Target, a transcobalamin-like C-terminal domain-containing protein: MDLVTVQITGGPSTSVAWTQGMNVQQAMELAYVAINNSQQFTYALQYYGSYGYLVMMINETYDSFFSSSAPYWYWELLVNGQPSSLGIDSEILNPGDEVTFQFSQYSANLHSKSSLQVKFDNQLKRD

Starting antibody Fv (numbered sequentially per chain; H: is heavy, L: is light, and unprefixed residues are the target's): VH: EVQLQQSGAELVRAGSSVKMSCKASGYIYTSAKFNWVKQRPGQGLEWIGYIVLKKGETKYNEKFKGKTTLTVDKSSSTAYMQLRSLTSEDSAVYFCARNPPGIPHPILAYWGQGTTLTVSS VL: DISMTQGTSSLSARLGDRVTISCRASQDIGPFLNWYQQKPDGTVSLLIYYTDLLDSGVPSRFSGSGSGTDYSLTISTLEQEDIATYFCQQGFDLPVTFGGGTKLEIK

This is the structural model for those sequences.
């Protein structure tokens, strides 16, 4: 049985069945059902029209995208440790993928982390 | 640092097609979107569309949907734009640009140097 | 489509002046407004994203503000290297659209 992993940094991790064409949103829904414990995992989504859904809240921690001032915090989507630029309904998963949400400070200078990301990117290019 | 290297200037005849490239180096992630932007001489900026590196998913500005085809080569991190049935209105500089990772909303954080296309009658 | 209007296509100012460039959206676009600088050699770069966040390496004399439909880019003390064309861009919905640009010149 092919699996994908859904994990929250500092929180729960579970594996769910993968199916062809599965996206991150579907994997989150299966993880919610599999964990079956609102004290461990709850989430809420924000719809952004053409860009689809982003995670607004996990376990009562809300993003701050619409706050009046910086810094802005959000639920960052990572697939196999690599940040995603897709809505959760557009990020398509392969068997064995690891989906991670972590609460991160938003910055367009994400590759100002380039020393760590260059090492990570070299590993991923072999896939 | 992300760098976007675009192919060289093109001089082509009206009615023909052209294909230009945008190669990314530095930090590369599979959900990266390669955006394409047109600028006619002395004019503003016009978004053409994007293609996602991972699966080749595209979004087009409807204005360009019959004119353009976007493709991507994941192994070389290179995006391509083909323009067909060229007319003088297609003479422009074409930029590629990429969003930063993290959210899907377009922030064109990294720009190529542009490719100048001249269409002769 | 969301249209973006920059009311001034050309603006002249003196070195050291405070300069404000306006941008208006045809609908509420929330915080999803970006600013780009195009130098005379044609080079385009991100300046401000998410209405008021400066891109890395952008001098602190640049600032952005606004909400709803009305947005501004401000240069507190104009410098020679600020000669460029400035474009706003909404990222709220597809298609991505830009303002017509404001060419800034120093007299």
């Amino acid at each position: 049985m092919d699996l994908v992993t859904v994990q929250i940094t500092g929180g729960p991790s579970t594996s769910v069945a993968w199916t062809q064409g599965m996206n991150v949103q579907q994997a989150m829904e299966l993880a919610y059902v599999a964990i079956n414990n609102s004290q461990q995992f709850t989430y809420a989504l924000q719809y952004y029209g053409s860009y689809g859904y982003l995670v607004m809240m996990i376990n009562e921690t809300y993003d701050s995208f619409f706050s009046s001032s910086a810094p802005y915090w959000y639920w960052e989507l990572l697939v196999n440790g690599q940040p995603s630029s897709l809505g959760i309904d557009s990020e398509i998963l392969n068997p064995g993928d690891e989906v991670t949400f972590q609460f991160s400070q938003y910055s367009a200078n994400l590759h100002s982390k380039s020393s760590l990301q260059v090492k990570f990117d070299n590993q991923l290019k072999r896939d | 640092e992300v760098q976007l290297q675009q192919s060289g200037a093109e001089l082509v005849r009206a009615g023909s097609s052209v294909k230009m490239s945008c190669k990314a180096s530095g930090y590369i992630y599979t959900s990266a979107k390669f955006n394409w932007v047109k600028q006619r001489p002395g004019q503003g900026l016009e978004w053409i569309g994007y293609i996602v590196l991972k699966k080749g998913e595209t979004k087009y500005n409807e204005k360009f949907k019959g004119k353009t085809t976007l493709t991507v080569d994941k192994s070389s991190s290179t995006a391509y734009m083909q323009l067909r049935s060229l007319t003088s209105e297609d003479s422009a500089v074409y930029f590629c640009a990429r969003n930063p990772p993290g959210i899907p909303h377009p922030i064109l954080a990294y720009w190529g140097q542009g490719t100048t296309l001249t269409v002769s009658s | 489509d969301i249209s973006m209007t920059q009311g001034t296509s050309s603006l002249s100012a003196r070195l050291g002046d405070r300069v404000t460039i306006s941008c208006r959206a045809s609908q509420d676009i929330g915080p999803f407004l970006n600013w780009y600088q195009q130098k005379p050699d044609g080079t385009v770069s991100l300046l401000i994203y998410y209405t008021d966040l400066l891109d890395s390496g952008v001098p602190s004399r640049f600032s952005g503000s606004g909400s709803g439909t009305d947005y501004s880019l401000t240069i507190s003390t104009l410098e020679q290297e600020d000669i460029a064309t400035y474009f706003c861009q909404q990222g709220f919905d597809l298609p991505v659209t830009f303002g017509g640009g404001t060419k800034l010149e120093i007299k």

All structures and binding effects here are computed predictions rather than measurements.

## Round 1

Problem: In what direction, if any, would H:P104K + H:Y110W move predicted binding?

Solution: Sharply downward, so the starting design stays. H:Pro104 rests against Tyr51, Leu54 and Leu86; lysine loses Tyr51 and brings a charge beside the leucines, probably a poor match. H:Trp110 also loses tyrosine's hydrogen bond to His111, so either mutation could be responsible.

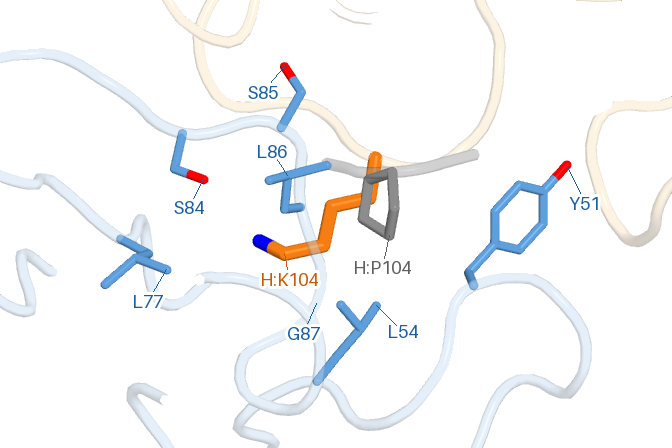
H:P104K near Tyr51, Leu54 and Leu86, with the old side chain gray, the new orange and target residues blue. Dashes in these pictures mark polar contacts in a single prediction; the text goes by what most predictions agree on, which may be fewer bonds.

## Round 2

Problem: Does the H:Y29T + H:P104L + L:P31V + L:F32W variant hold onto the target as well as before?

Solution: Yes, about as well in the prediction, and it is not adopted. H:Leu104 keeps proline's three partners, consistent with a nonpolar site. H:Thr29 loses a hydrogen bond to Ser85, while both light-chain positions trade Phe66 for Phe65.

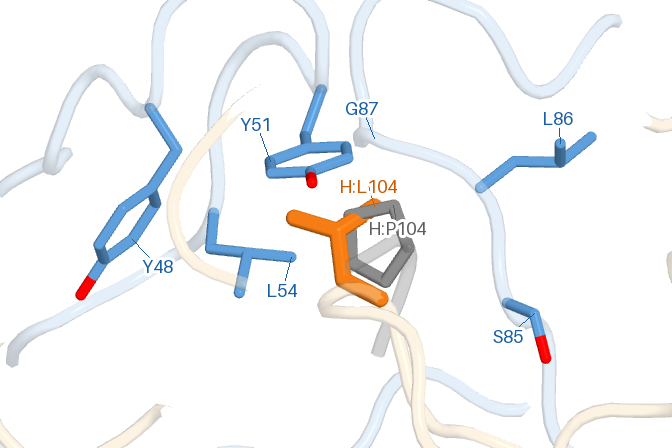
H:P104L near Tyr51, Leu54 and Leu86.

## Round 3

Problem: True or false: H:S31T + L:P31D + L:Y49L + L:L94I changes binding very little.

Solution: False; predicted binding deteriorates, and the starting design remains. H:Thr31 adds a hydrogen bond to the Pro83 backbone, but light-chain losses may outweigh it. L:Asp31 leaves Phe66, L:Ile94 leaves Ser50, and L:Leu49 keeps only Tyr106, lacking the hydroxyl to bond with Ala108's backbone.

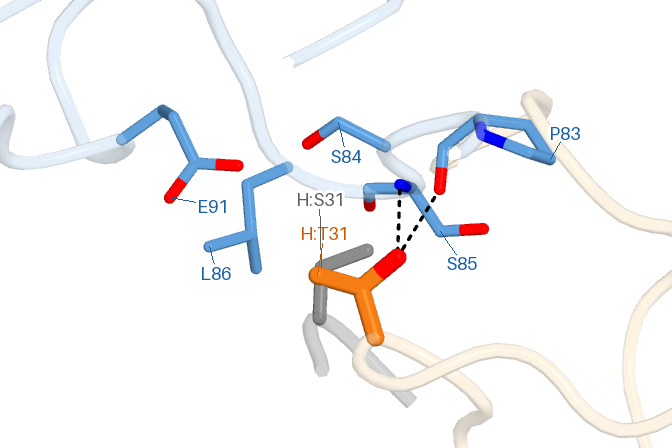
H:S31T near Pro83, Ser85 and Leu86.

## Round 4

Problem: Which way, if any, would H:E57D + L:F92Y move predicted binding?

Solution: Upward, and both mutations are carried forward. H:Asp57 gives up a glancing contact with Ser90, while L:Tyr92 only grazes Tyr51, as phenylalanine does. The contacts do not explain this gain.

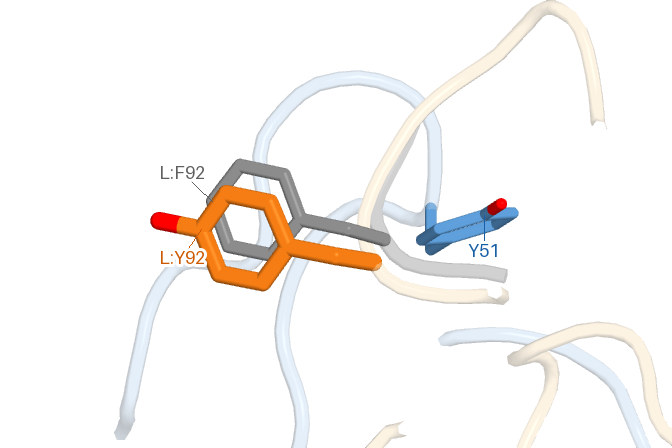
L:F92Y near Tyr51.

## Round 5

Problem: Does the H:H105F variant hold on as well as the best design so far?

Solution: Yes, it is predicted to hold even better, and the mutation is kept. In the third heavy-chain binding loop, histidine touches Tyr48 and Tyr51; phenylalanine also reaches Leu54, Phe65 and Tyr106. A larger, nonpolar ring probably fills this aromatic pocket more completely.

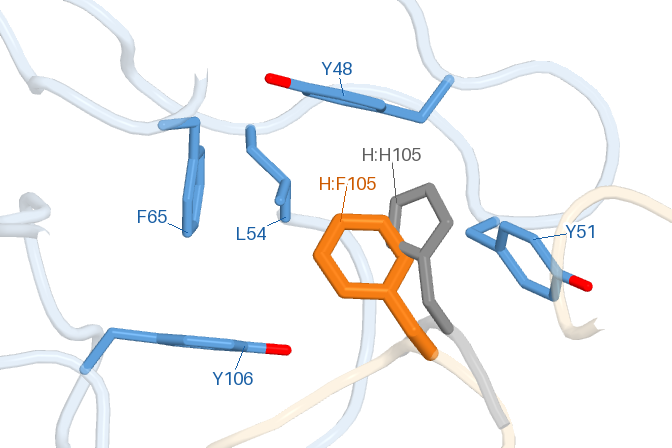
H:H105F among Tyr48, Tyr51, Leu54, Phe65 and Tyr106.

## Round 6

Problem: True or false: H:F105Y + H:Y110V + L:F32I + L:D93S leaves binding nearly unchanged.

Solution: False; modelled binding falls steeply, and the set is dropped. H:Tyr105 loses Leu54 and Tyr106, perhaps because its hydroxyl fits poorly. However, L:Ile32 also loses Tyr48 and L:Ser93 loses the hydrogen bond to Ser50, so no single cause is established.

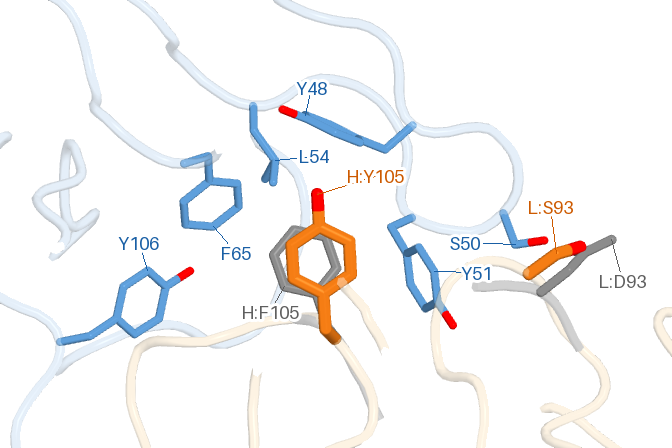
H:F105Y + L:D93S near Tyr48, Ser50, Tyr51 and Phe65.

## Round 7

Problem: In what direction, if any, would H:I28N + H:Y29H shift computed binding?

Solution: Downward, so neither is kept. In the first heavy-chain loop, H:Asn28 and neighbouring H:Thr30 lose backbone hydrogen bonds to Gln82, and H:His29 merely brushes that residue where tyrosine lies against it. The loop seems to sit less snugly.

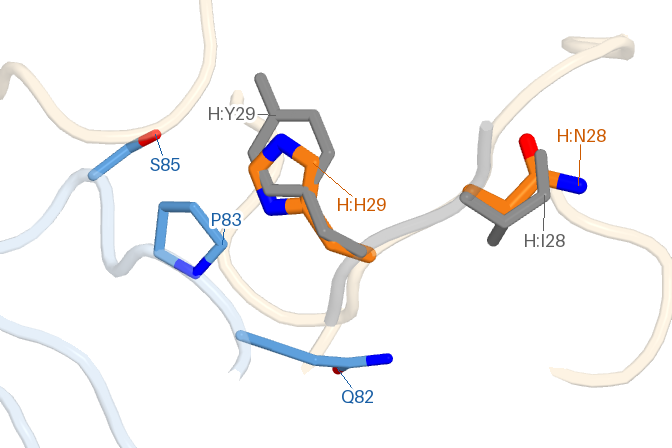
H:I28N + H:Y29H near Gln82, Pro83 and Ser85.

## Round 8

Problem: Does the H:I103T + H:P106L + L:Y92R + L:L94H variant still grip the target as well?

Solution: Yes, and better by prediction, so all four are carried forward. H:Leu106 adds a backbone hydrogen bond to Tyr51, plausibly through the amide hydrogen that proline lacks. H:Thr103 keeps Tyr106 and exchanges Ser85 and Ala108 for Tyr74, while contacts at the two light-chain positions change little. No mutation can be credited alone.

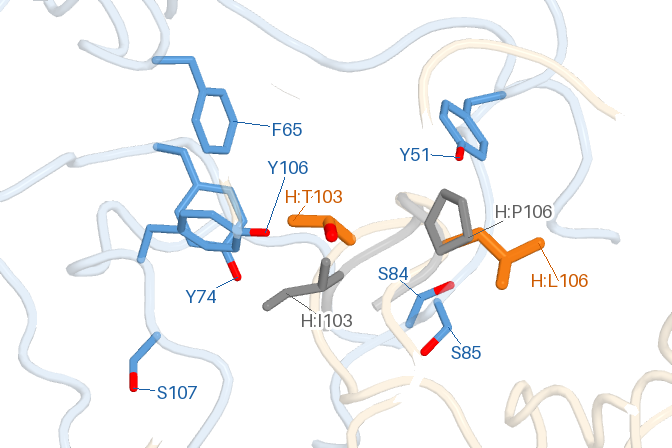
H:I103T + H:P106L near Tyr51, Tyr74 and Tyr106.

## Round 9

Problem: True or false: compared with the best design so far, H:Y29E changes binding very little.

Solution: True, as modelled, and H:Tyr29 stays. Glutamate still lies against Gln82 and adds a hydrogen bond to Ser85, possibly offset by bonds lost elsewhere to Gln82 and Asn109.

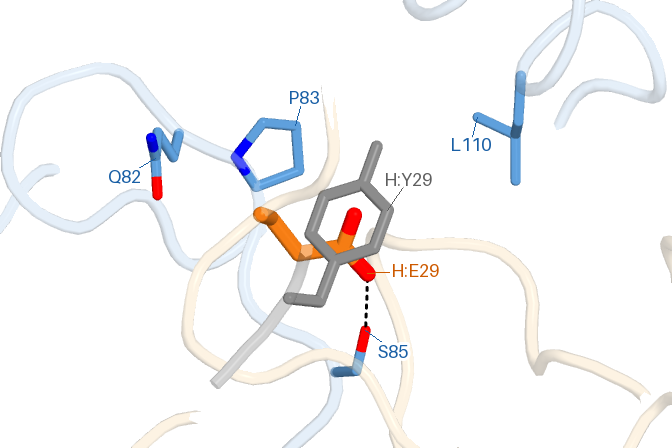
H:Y29E near Gln82 and Ser85.

## Round 10

Problem: Which way, if any, would the reversion L:H94L move binding?

Solution: Neither way; predicted binding stays about level, and L:His94 remains. Leucine keeps Ser50 but loses Tyr51. Histidine here therefore seems unnecessary for the gain in round 8.

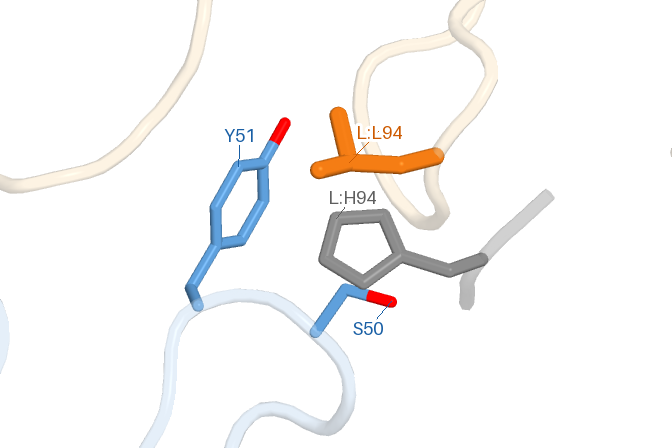
L:H94L near Ser50 and Tyr51.

## Round 11

Problem: Does the H:V52A + H:F105S variant hold onto the target as well as before?

Solution: No, it is predicted to hold far less well and is set aside. H:Ser105 loses all the ring's contacts, and the antibody docks differently. H:Ala52 gives up only a faint touch on Leu86, so the emptied pocket is the likelier cause, though this pair cannot prove it.

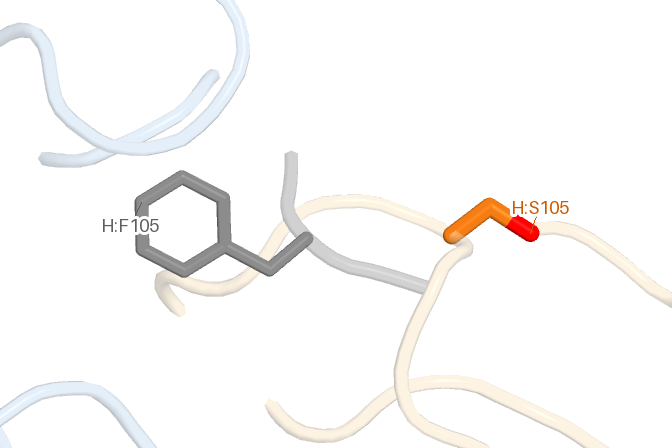
H:F105S, with the old binder overlaid on the new pose and no target residue near enough to draw.

## Round 12

Problem: True or false: L:Y50I makes little difference to binding.

Solution: False; computed binding deteriorates greatly, so tyrosine stays. In the second light-chain loop, L:Tyr50 touches Phe65, Tyr72 and Tyr106 and hydrogen-bonds to Phe65's backbone. Isoleucine loses both interactions with Phe65, suggesting that the ring's reach, its hydroxyl or both matter.

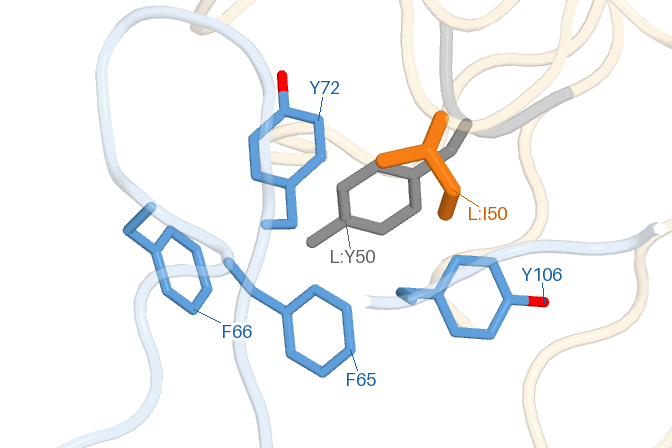
L:Y50I near Phe65, Tyr72 and Tyr106.

## Round 13

Problem: In what direction, if any, would H:K33L + H:G102W + L:F32Q + L:H94T move predicted binding?

Solution: Far downward, and none is kept. H:Trp102 gains packing but loses glycine's backbone hydrogen bonds to Tyr74 and Ser84, perhaps by reshaping the loop. H:Leu33 loses the bond to Ser85, and L:Gln32 leaves Tyr48. New bonds from L:Thr94 to Ser50 apparently cannot compensate.

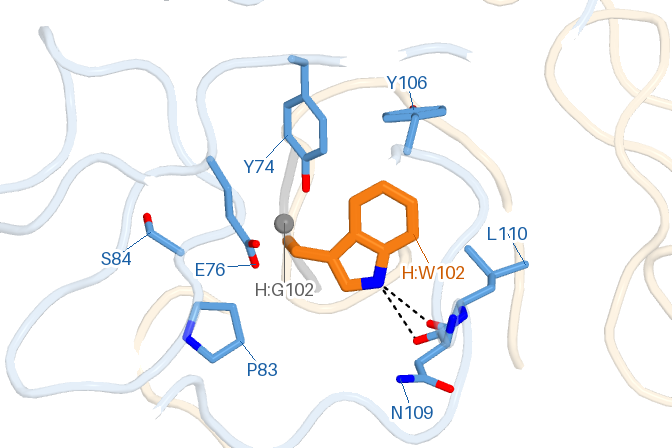
H:G102W near Tyr74, Ser84, Tyr106 and Leu110.

## Round 14

Problem: Does the H:F105I variant hold on as well as the best design so far?

Solution: No, its predicted hold is much weaker, and phenylalanine stays. Isoleucine keeps Tyr51 but loses Tyr48, Leu54 and Phe65. Hydrophobicity alone appears insufficient; the pocket seems to need a broad, flat ring.

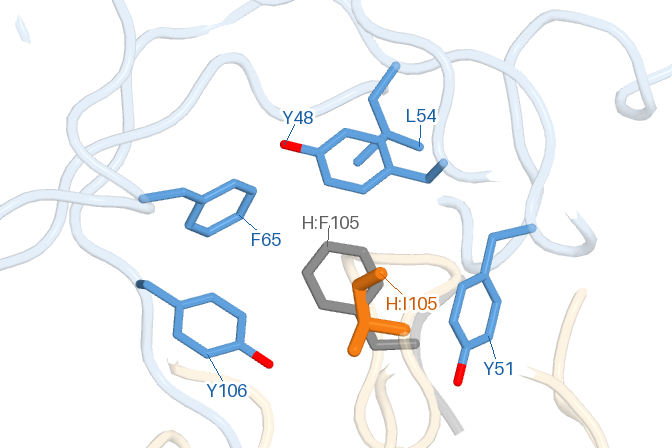
H:F105I among Tyr48, Tyr51, Leu54 and Phe65.

## What the target wants

The best design overall comes from round 8 and is predicted to bind far better than the start. It carries H:E57D + H:I103T + H:H105F + H:P106L + L:F92R + L:L94H.

Final sequence: VH: EVQLQQSGAELVRAGSSVKMSCKASGYIYTSAKFNWVKQRPGQGLEWIGYIVLKKGDTKYNEKFKGKTTLTVDKSSSTAYMQLRSLTSEDSAVYFCARNPPGTPFLILAYWGQGTTLTVSS VL: DISMTQGTSSLSARLGDRVTISCRASQDIGPFLNWYQQKPDGTVSLLIYYTDLLDSGVPSRFSGSGSGTDYSLTISTLEQEDIATYFCQQGRDHPVTFGGGTKLEIK

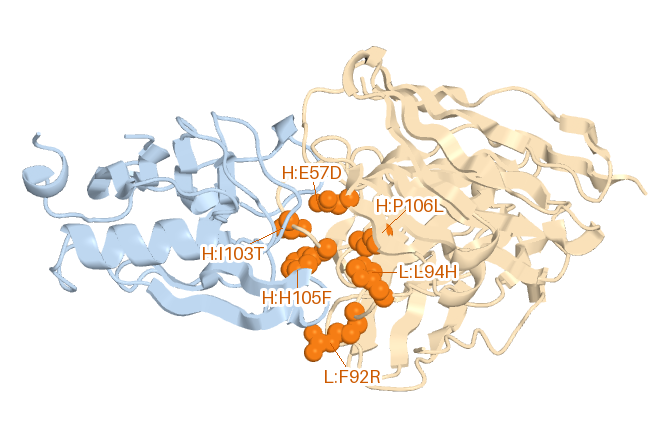
The final complex, with the target pale blue, the binder pale orange and side chains that differ from the start as orange spheres.

The predictions most clearly favor two aromatic residues, each tested alone: H:Phe105 in the pocket of Tyr48, Tyr51, Leu54 and Phe65, and L:Tyr50 against Phe65 and its backbone. Less certainly, since the evidence comes from combined mutations, they favor a nonpolar residue at H:104, aromatics at L:32 and L:49, and backbone hydrogen bonds from H:Gly102 and H:Leu106, with the first heavy-chain loop bonded to Gln82 and Ser85.

They tolerate glutamate at H:29 and leucine at L:94. They disfavor replacing either key ring with a smaller aliphatic side chain, and possibly also charge at H:104 or bulk at H:102.